Interviewer: The target, immunity protein 51 of a polymorphic toxin system from Actinomycetes, ends in a phenylalanine that both chains of our antibody Fv touch. Here are the sequences.

Target: MSSSSPYLLVEEPTFVARFLLDPADSEESVANVDAFVDLPDASCWVLTIFTVDEVRRLLGVWRETGEVANGSYFYGVDAVIVPAPGIAVMTAAIRELVRSGDITSAGIRSEGSF

Starting design: VH: QVQLQESGPGLVKPSETLSLTCTVSGGSVNAFRTIWGWIRQPPGKGLEWIGSIFYAELTNYNPSLKSRVTISVDTSKNQFSLKMNSMTAADTAVYYCARSPAGYGSLLQHLRGPYFDYWGQGTLVTVSS VL: QSALTQPPSVSGAPGQRVAISCTGSSANIGAGNYVHWYQQLPRTAPKLLIYGNNKRPSGVPDRFSGSQSGTSASLVITGLQPEDEADYFCQSTDNSGYAPVFGTGTKVTVL

Co-folded model of the target and the binder:
Amino acid sequence: MSSSSPYLLVEEPTFVARFLLDPADSEESVANVDAFVDLPDASCWVLTIFTVDEVRRLLGVWRETGEVANGSYFYGVDAVIVPAPGIAVMTAAIRELVRSGDITSAGIRSEGSF
Amino acid sequence: QVQLQESGPGLVKPSETLSLTCTVSGGSVNAFRTIWGWIRQPPGKGLEWIGSIFYAELTNYNPSLKSRVTISVDTSKNQFSLKMNSMTAADTAVYYCARSPAGYGSLLQHLRGPYFDYWGQGTLVTVSS
Amino acid sequence: QSALTQPPSVSGAPGQRVAISCTGSSANIGAGNYVHWYQQLPRTAPKLLIYGNNKRPSGVPDRFSGSQSGTSASLVITGLQPEDEADYFCQSTDNSGYAPVFGTGTKVTVL
Repeated sequence: MSSSSPYLLVEEPTFVARFLLDPADSEESVANVDAFVDLPDASCWVLTIFTVDEVRRLLGVWRETGEVANGSYFYGVDAVIVPAPGIAVMTAAIRELVRSGDITSAGIRSEGSF
Repeated sequence: QVQLQESGPGLVKPSETLSLTCTVSGGSVNAFRTIWGWIRQPPGKGLEWIGSIFYAELTNYNPSLKSRVTISVDTSKNQFSLKMNSMTAADTAVYYCARSPAGYGSLLQHLRGPYFDYWGQGTLVTVSS
Repeated sequence: QSALTQPPSVSGAPGQRVAISCTGSSANIGAGNYVHWYQQLPRTAPKLLIYGNNKRPSGVPDRFSGSQSGTSASLVITGLQPEDEADYFCQSTDNSGYAPVFGTGTKVTVL
């Protein structure tokens, strides 16, 4: 529990998503965000959600900086890629992952620690 | 420029609890993907990581200290804190707070292999009766 | 968790090259975990010198370089300067990859 938590909460019948929104982003424009998905069985699943354009942008940045082998690939165990920015798009993706059961393959189980 | 400053008592009695606070200025304790850590150094000796906290809620602790350590965040004061129970003479050290910077790849990828780019000045804590 | 092993001291004359080893195991450096390096001047906080095995933060001179091979890492200082006299610590992580583990430290003396 944190009364000062930076989370944007989205409550759905089958999960609660806690998005770690950068203060510089808006709910409509966010393209790169961490999400903690709380399920009714008390499990928590961690995702990083990117838009296609954000992945392209990162690869370009890394090409210039030399990071990640000059941006030669994008890799993330917990990465989910969506076609458009915004919390609404990202929530819809999470809803489908939860409904299908794929959340446990696409996300990493959190224990409140790392 | 992010700056870190430790504060707390310089003297603690054996068996009592140490409480230290790190005040963050020039940035937010909830800064995007930033990890905040505590590291200590006994006089004349090496560095030992105590624990870290991410986004006020995810913690990781040195296994040898885990049973007596708690790290927490107070976002309203822009601070994070260390509480360490059952202090002994072996806990006498300079205590540092430090920052591990943000990455832009996936969250789990950036949490791996942390390094500390900004450090506080350190505060000496002596455990003595 | 095991500390990473460093020689207690190394020395060199101004302008010379010194190398500091950082020896780990298959559970840390040998598992591919990154190695970082810190410089600690007397009575000051550590300062990041090298991260990600071989990357220099802005403001660190190019006479400092890092490398990793097998279960070990190395920090090399070329063109040794009097102001390089300090303690140097390597740091990696444990087998999980999330928990920092520091080396034992090396005192560099400039003769």

What surrounds that ring?

Designer: Numbering sequentially along each chain, it is target Phe114, met by heavy Phe54, Leu58, Asn60 and Leu111 and light Tyr98. Every structure and effect here is computed, with no experiment to confirm it.

Interviewer: Heavy Phe54 and Asn60 both rest on that ring. What would you expect from heavy F54H with N60L?

Designer: Weaker binding, likely. The variant has no reliable pose. The pair may disturb the pocket around target Phe114, but neither mutation can be singled out.

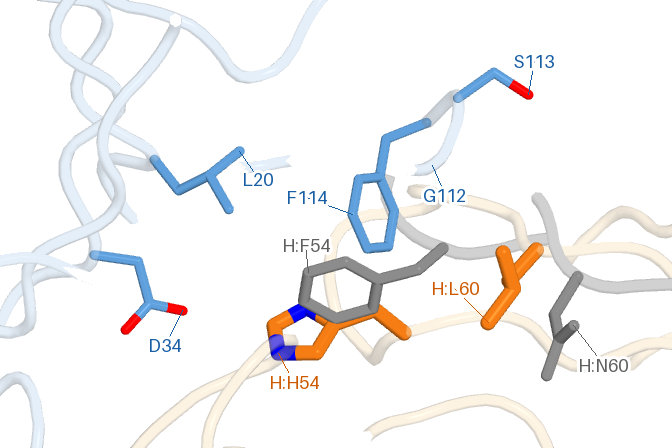
Heavy F54H and N60L near target Asp34 and Phe114, with old side chains gray, new ones orange and target residues blue. These views use one predicted model apiece and draw its polar contacts as dashes; the discussion ignores those that don't recur across predictions.

Interviewer: Heavy Phe32 lies against target Asp22, while heavy Ala56 has no steady partner. What do heavy F32D and A56E do to the complex?

Designer: They are predicted to weaken it greatly, leaving no trustworthy pose. Two added negative charges may be unwelcome on a surface bearing target Asp22 and Asp34.

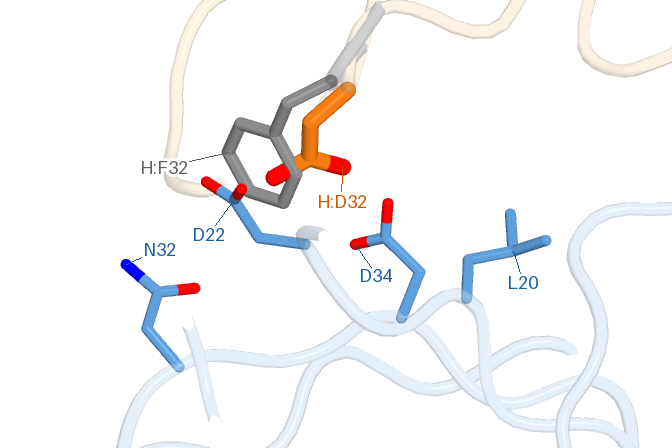
Heavy F32D laid onto the earlier pose, with target Leu20, Asp22, Asn32 and Asp34.

Interviewer: Heavy Arg33 hydrogen-bonds to target Asn32 and forms a salt bridge with Asp34. Would heavy R33G be a step backward?

Designer: Yes, predicted binding worsens sharply, and the pose becomes uncertain. Glycine has no side chain to make either interaction, which suggests the arginine is an anchor.

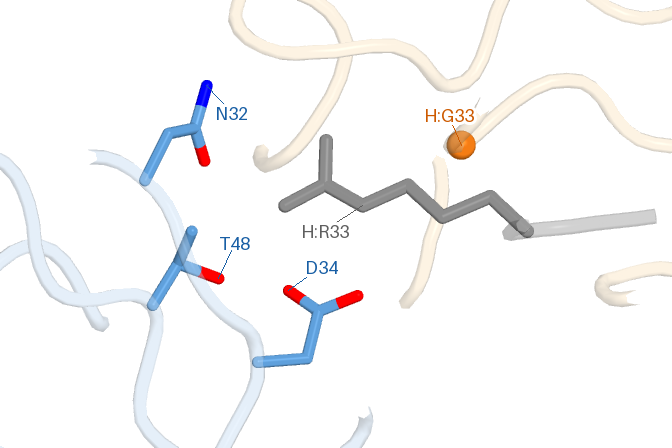
Heavy R33G with target Asn32, Asp34 and Thr48.

Interviewer: Heavy Phe54 touches target Phe114, and heavy Tyr104 makes a backbone hydrogen bond to target Asn32. With heavy F54Y and Y104Q, would the binder lose grip?

Designer: No, its modelled grip tightens greatly, and this becomes the baseline. Heavy Tyr54 and His110 both gain hydrogen bonds to target Asp34, while heavy Gln104 keeps the backbone bond. Tyrosine plausibly helps by keeping the ring and adding a donor, though the glutamine could share the credit.

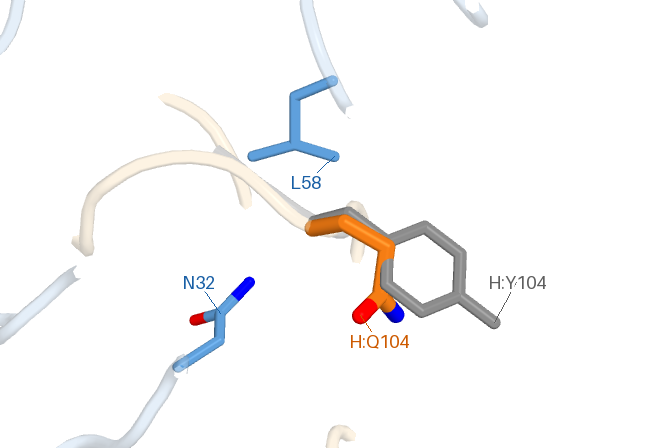
Heavy Y104Q with target Asn32 and Leu58.

Interviewer: Heavy Tyr54 now bonds to target Asp34, and heavy Leu108 nestles against target Val77 and Ile108. What would you expect from heavy Y54N with L108V?

Designer: Probably much weaker binding. No dependable pose emerges. Both side chains shrink, so either might fall short of its partners.

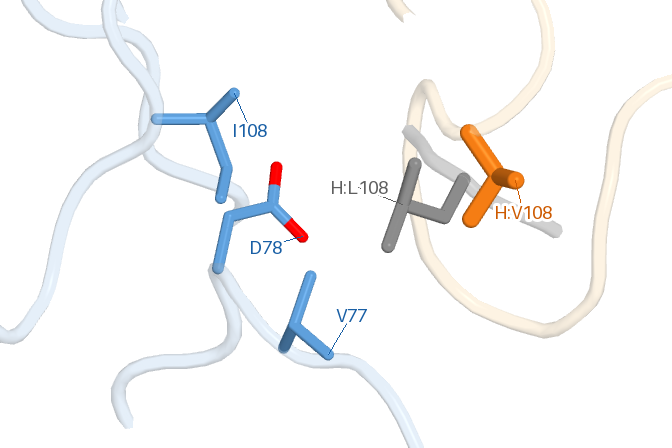
Heavy L108V with target Val77, Asp78 and Ile108.

Interviewer: Heavy Leu58 sits among target Phe36, Gly112 and Phe114. What does heavy L58F do to the strength of the complex?

Designer: It weakens it, by prediction. The ring keeps target Phe114 but trades the others for Val46 and Ser110. Heavy Tyr55 picks up target Phe36, yet heavy Glu57 loses its hydrogen bond to target Tyr7, and heavy Ser106 and Leu108 lose some packing. The extra bulk seems to unsettle the surrounding fit.

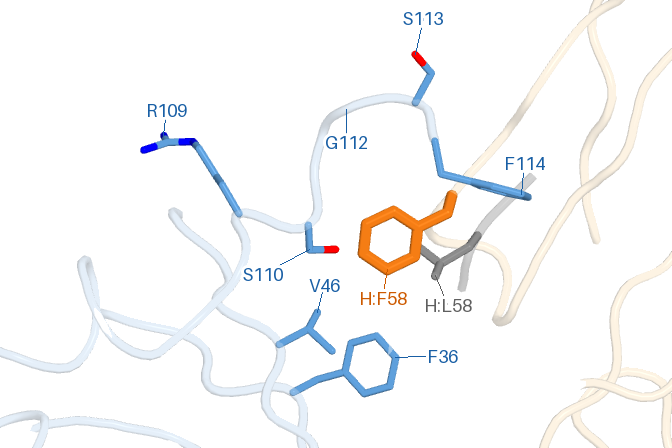
Heavy L58F with target Phe36, Val46, Ser110, Gly112 and Phe114.

Interviewer: Heavy Glu57 forms a salt bridge with target Arg18, hydrogen-bonds to Tyr7, and touches Tyr7 and Phe36. Would heavy E57H be a step backward?

Designer: Yes, a long one in the prediction. Histidine retains only the contact with target Phe36. It lacks the negative charge that complements target Arg18, which probably explains much of the loss.

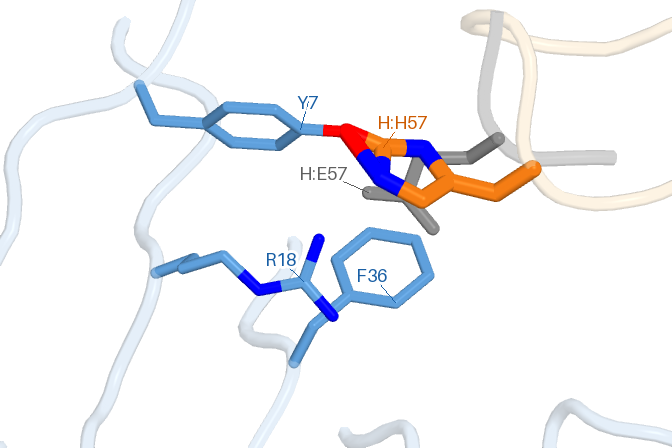
Heavy E57H with target Tyr7, Arg18 and Phe36.

Interviewer: Back to heavy Tyr54 and its hydrogen bond to target Asp34. Would a heavy Y54K variant lose grip?

Designer: Yes, its computed grip loosens severely, with no settled pose. Lysine could in principle pair with aspartate, so I infer that this spot needs the shape of the ring more than a positive charge.

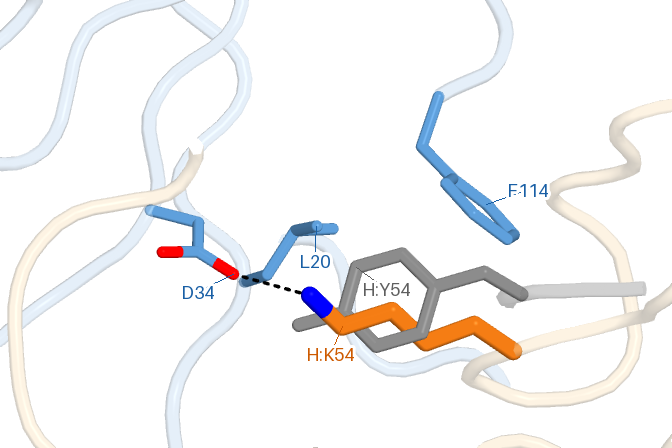
Heavy Y54K with target Leu20, Asp34 and Phe114.

Interviewer: In the baseline, heavy Phe32 covers target Leu21 and Asp22, and heavy Arg33 holds target Asn32 and Asp34. What would you expect from heavy F32K with R33H?

Designer: Expect far weaker binding, and no credible pose. Histidine is shorter than arginine and mostly neutral, so the salt bridge is probably gone, and lysine gives up aromatic packing. Their shares can't be separated.

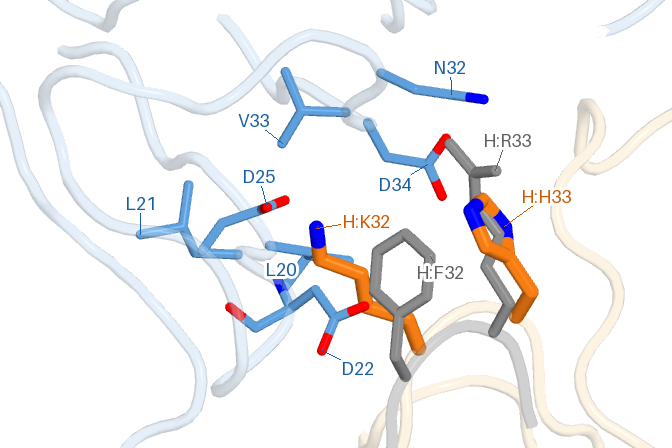
Heavy F32K and R33H laid onto the earlier pose, with target Leu21, Asp22, Asn32 and Asp34.

Interviewer: Heavy Ser52 only grazes target Phe114, while light Tyr98 leans on it. What do heavy S52G and light Y98F do to the complex?

Designer: They weaken it substantially in the model. Neither new residue holds a steady contact. Heavy His110 also loses its bond to target Asp34, and heavy Gln109 leaves target Trp62. Each mutation removes a hydroxyl that may help organize the loops, but the contacts don't show which matters.

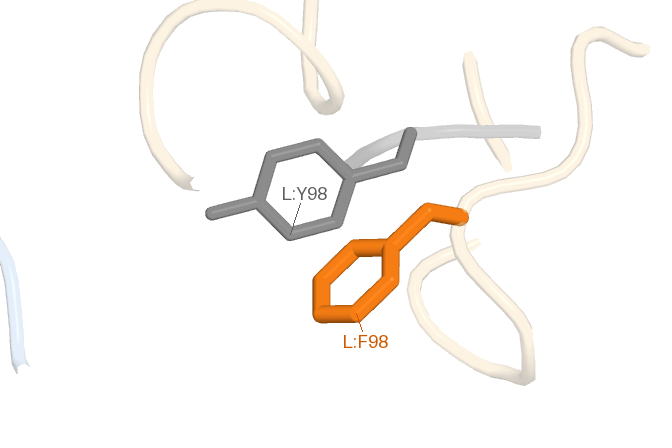
Light Y98F, with the old binder laid onto the new pose and no target residue close enough to draw.

Interviewer: Heavy Tyr54 still bonds to target Asp34, and heavy Leu108 meets target Val77 and Ile108. Would heavy Y54W with L108V be a step backward?

Designer: Yes, predicted binding is much worse. Tryptophan finds no steady partner, and heavy Tyr55 takes over target Asp34. Heavy Leu58 and Thr59 let go of target Gly112. The valine keeps both partners and adds target Asp78, so I suspect the oversized tryptophan, though L108V is never seen alone.

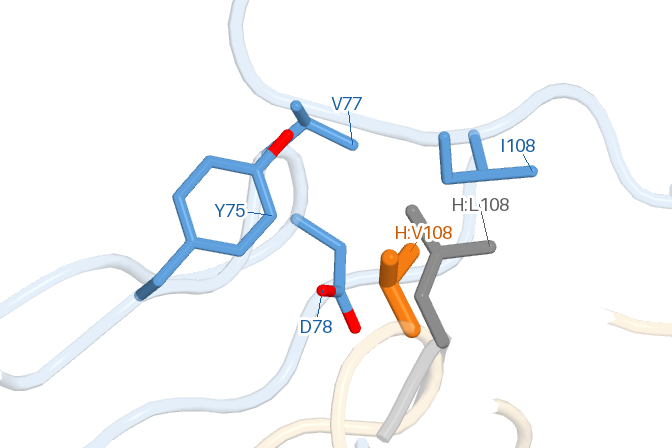
Heavy L108V with target Tyr75, Val77, Asp78 and Ile108.

Interviewer: Heavy Pro114, in CDR-H3, has no steady contact with the target. Would a heavy P114I variant lose grip?

Designer: No, its grip is predicted to tighten, and it becomes the baseline. Isoleucine makes no steady contact either, but the pose shifts. Heavy Tyr55 settles against target Asp34, heavy Leu58 against target Ser110, and heavy Gln104 against target Leu58. Heavy Tyr54 gives up its bond to target Asp34, and heavy Leu58 and Thr59 release target Gly112. Removing proline's backbone constraint may let the loop seat differently, though the contacts don't clearly explain the gain.

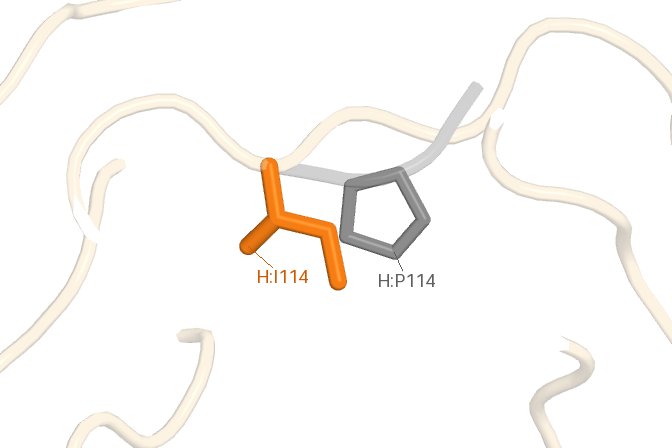
Heavy P114I, with no target residue close enough to draw.

Interviewer: In this pose, heavy Glu57 still pairs with target Arg18, bonds to Tyr7 and touches Phe36. What would you expect from heavy E57W?

Designer: Likely weaker binding. Tryptophan spreads over target Ser5, Pro6 and Tyr7 and hydrogen-bonds to Tyr7, but the salt bridge disappears, and heavy Phe32 slips off target Leu20 and Leu21. Heavy Tyr54 regains target Asp34, so that bond doesn't ensure an improvement. As with histidine, a ring seems a poor substitute for the charge.

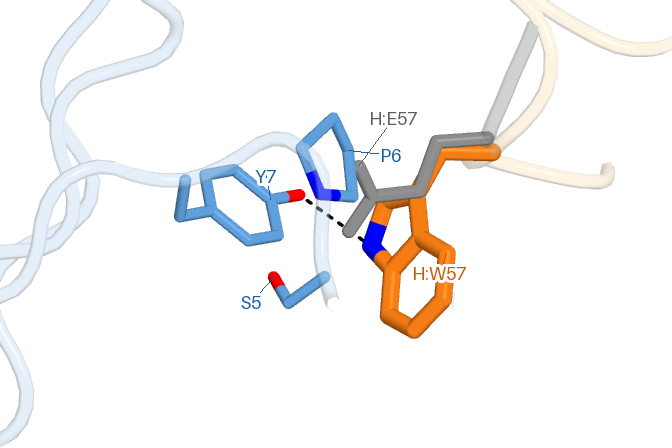
Heavy E57W with target Ser5, Pro6 and Tyr7, the old binder laid onto the new pose.

Interviewer: Heavy Leu58 now touches target Ser110, while heavy Gln104 meets target Leu58 and makes a backbone bond to Asn32. What do heavy L58F and Q104K do to the complex?

Designer: The prediction is that they weaken it. Lysine keeps both of glutamine's contacts, and phenylalanine adds target Val46 and Ile108. Heavy Tyr54 again bonds to target Asp34, but heavy Tyr55 leaves it, and heavy Glu57 loses target Phe36. L58F also hurts alone in the previous baseline, making it the likelier cause.

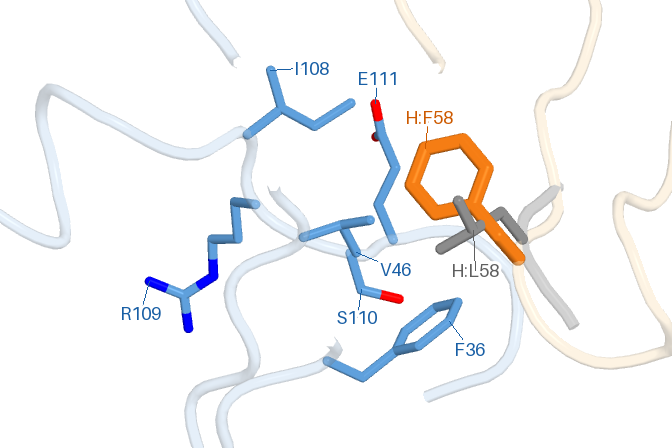
Heavy L58F with target Phe36, Val46, Ile108 and Ser110.

Interviewer: Which design comes out best overall?

Designer: The one carrying heavy F54Y, Y104Q and P114I. It is predicted to bind far better than the start, with a confidently modelled interface.

Final design: VH: QVQLQESGPGLVKPSETLSLTCTVSGGSVNAFRTIWGWIRQPPGKGLEWIGSIYYAELTNYNPSLKSRVTISVDTSKNQFSLKMNSMTAADTAVYYCARSPAGQGSLLQHLRGIYFDYWGQGTLVTVSS VL: QSALTQPPSVSGAPGQRVAISCTGSSANIGAGNYVHWYQQLPRTAPKLLIYGNNKRPSGVPDRFSGSQSGTSASLVITGLQPEDEADYFCQSTDNSGYAPVFGTGTKVTVL

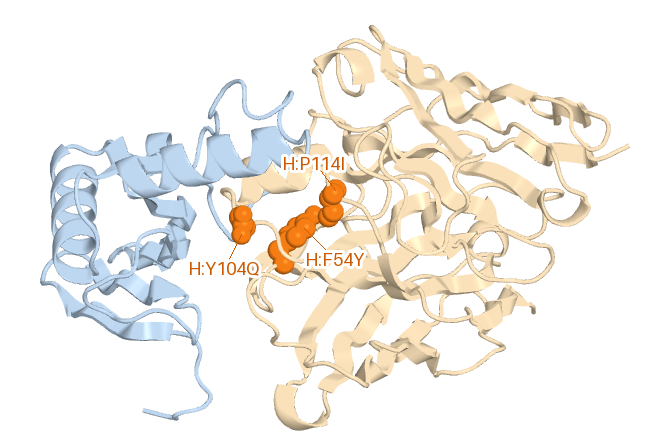
The final complex, with the target pale blue, the binder pale orange and the side chains that differ from the start as orange spheres.

Interviewer: So what does this target want from a binder?

Designer: The predictions favor two charged anchors: heavy Arg33 for target Asp34 and Asn32, and heavy Glu57 for target Arg18 and Tyr7. They favor aromatic rings around target Phe114, supplied in the final pose by heavy Tyr54 and light Tyr98, and heavy Phe32 over target Leu20, Leu21 and Asp22. Heavy position 58 prefers leucine to phenylalanine.

In CDR-H3, heavy Ser106, Leu107 and Leu108 hydrogen-bond to target Asp78, the leucines through their backbones, and heavy Gln109 lies along target Phe74 to Gly76. Isoleucine is favored over proline at heavy 114, even without a steady contact.

The predictions argue against removing either salt bridge or putting lysine at heavy 54. Less certainly, since these come in pairs, they disfavor histidine, asparagine or tryptophan there, a charge at heavy 32, valine at heavy 108, and losing the hydroxyls of heavy Ser52 and light Tyr98.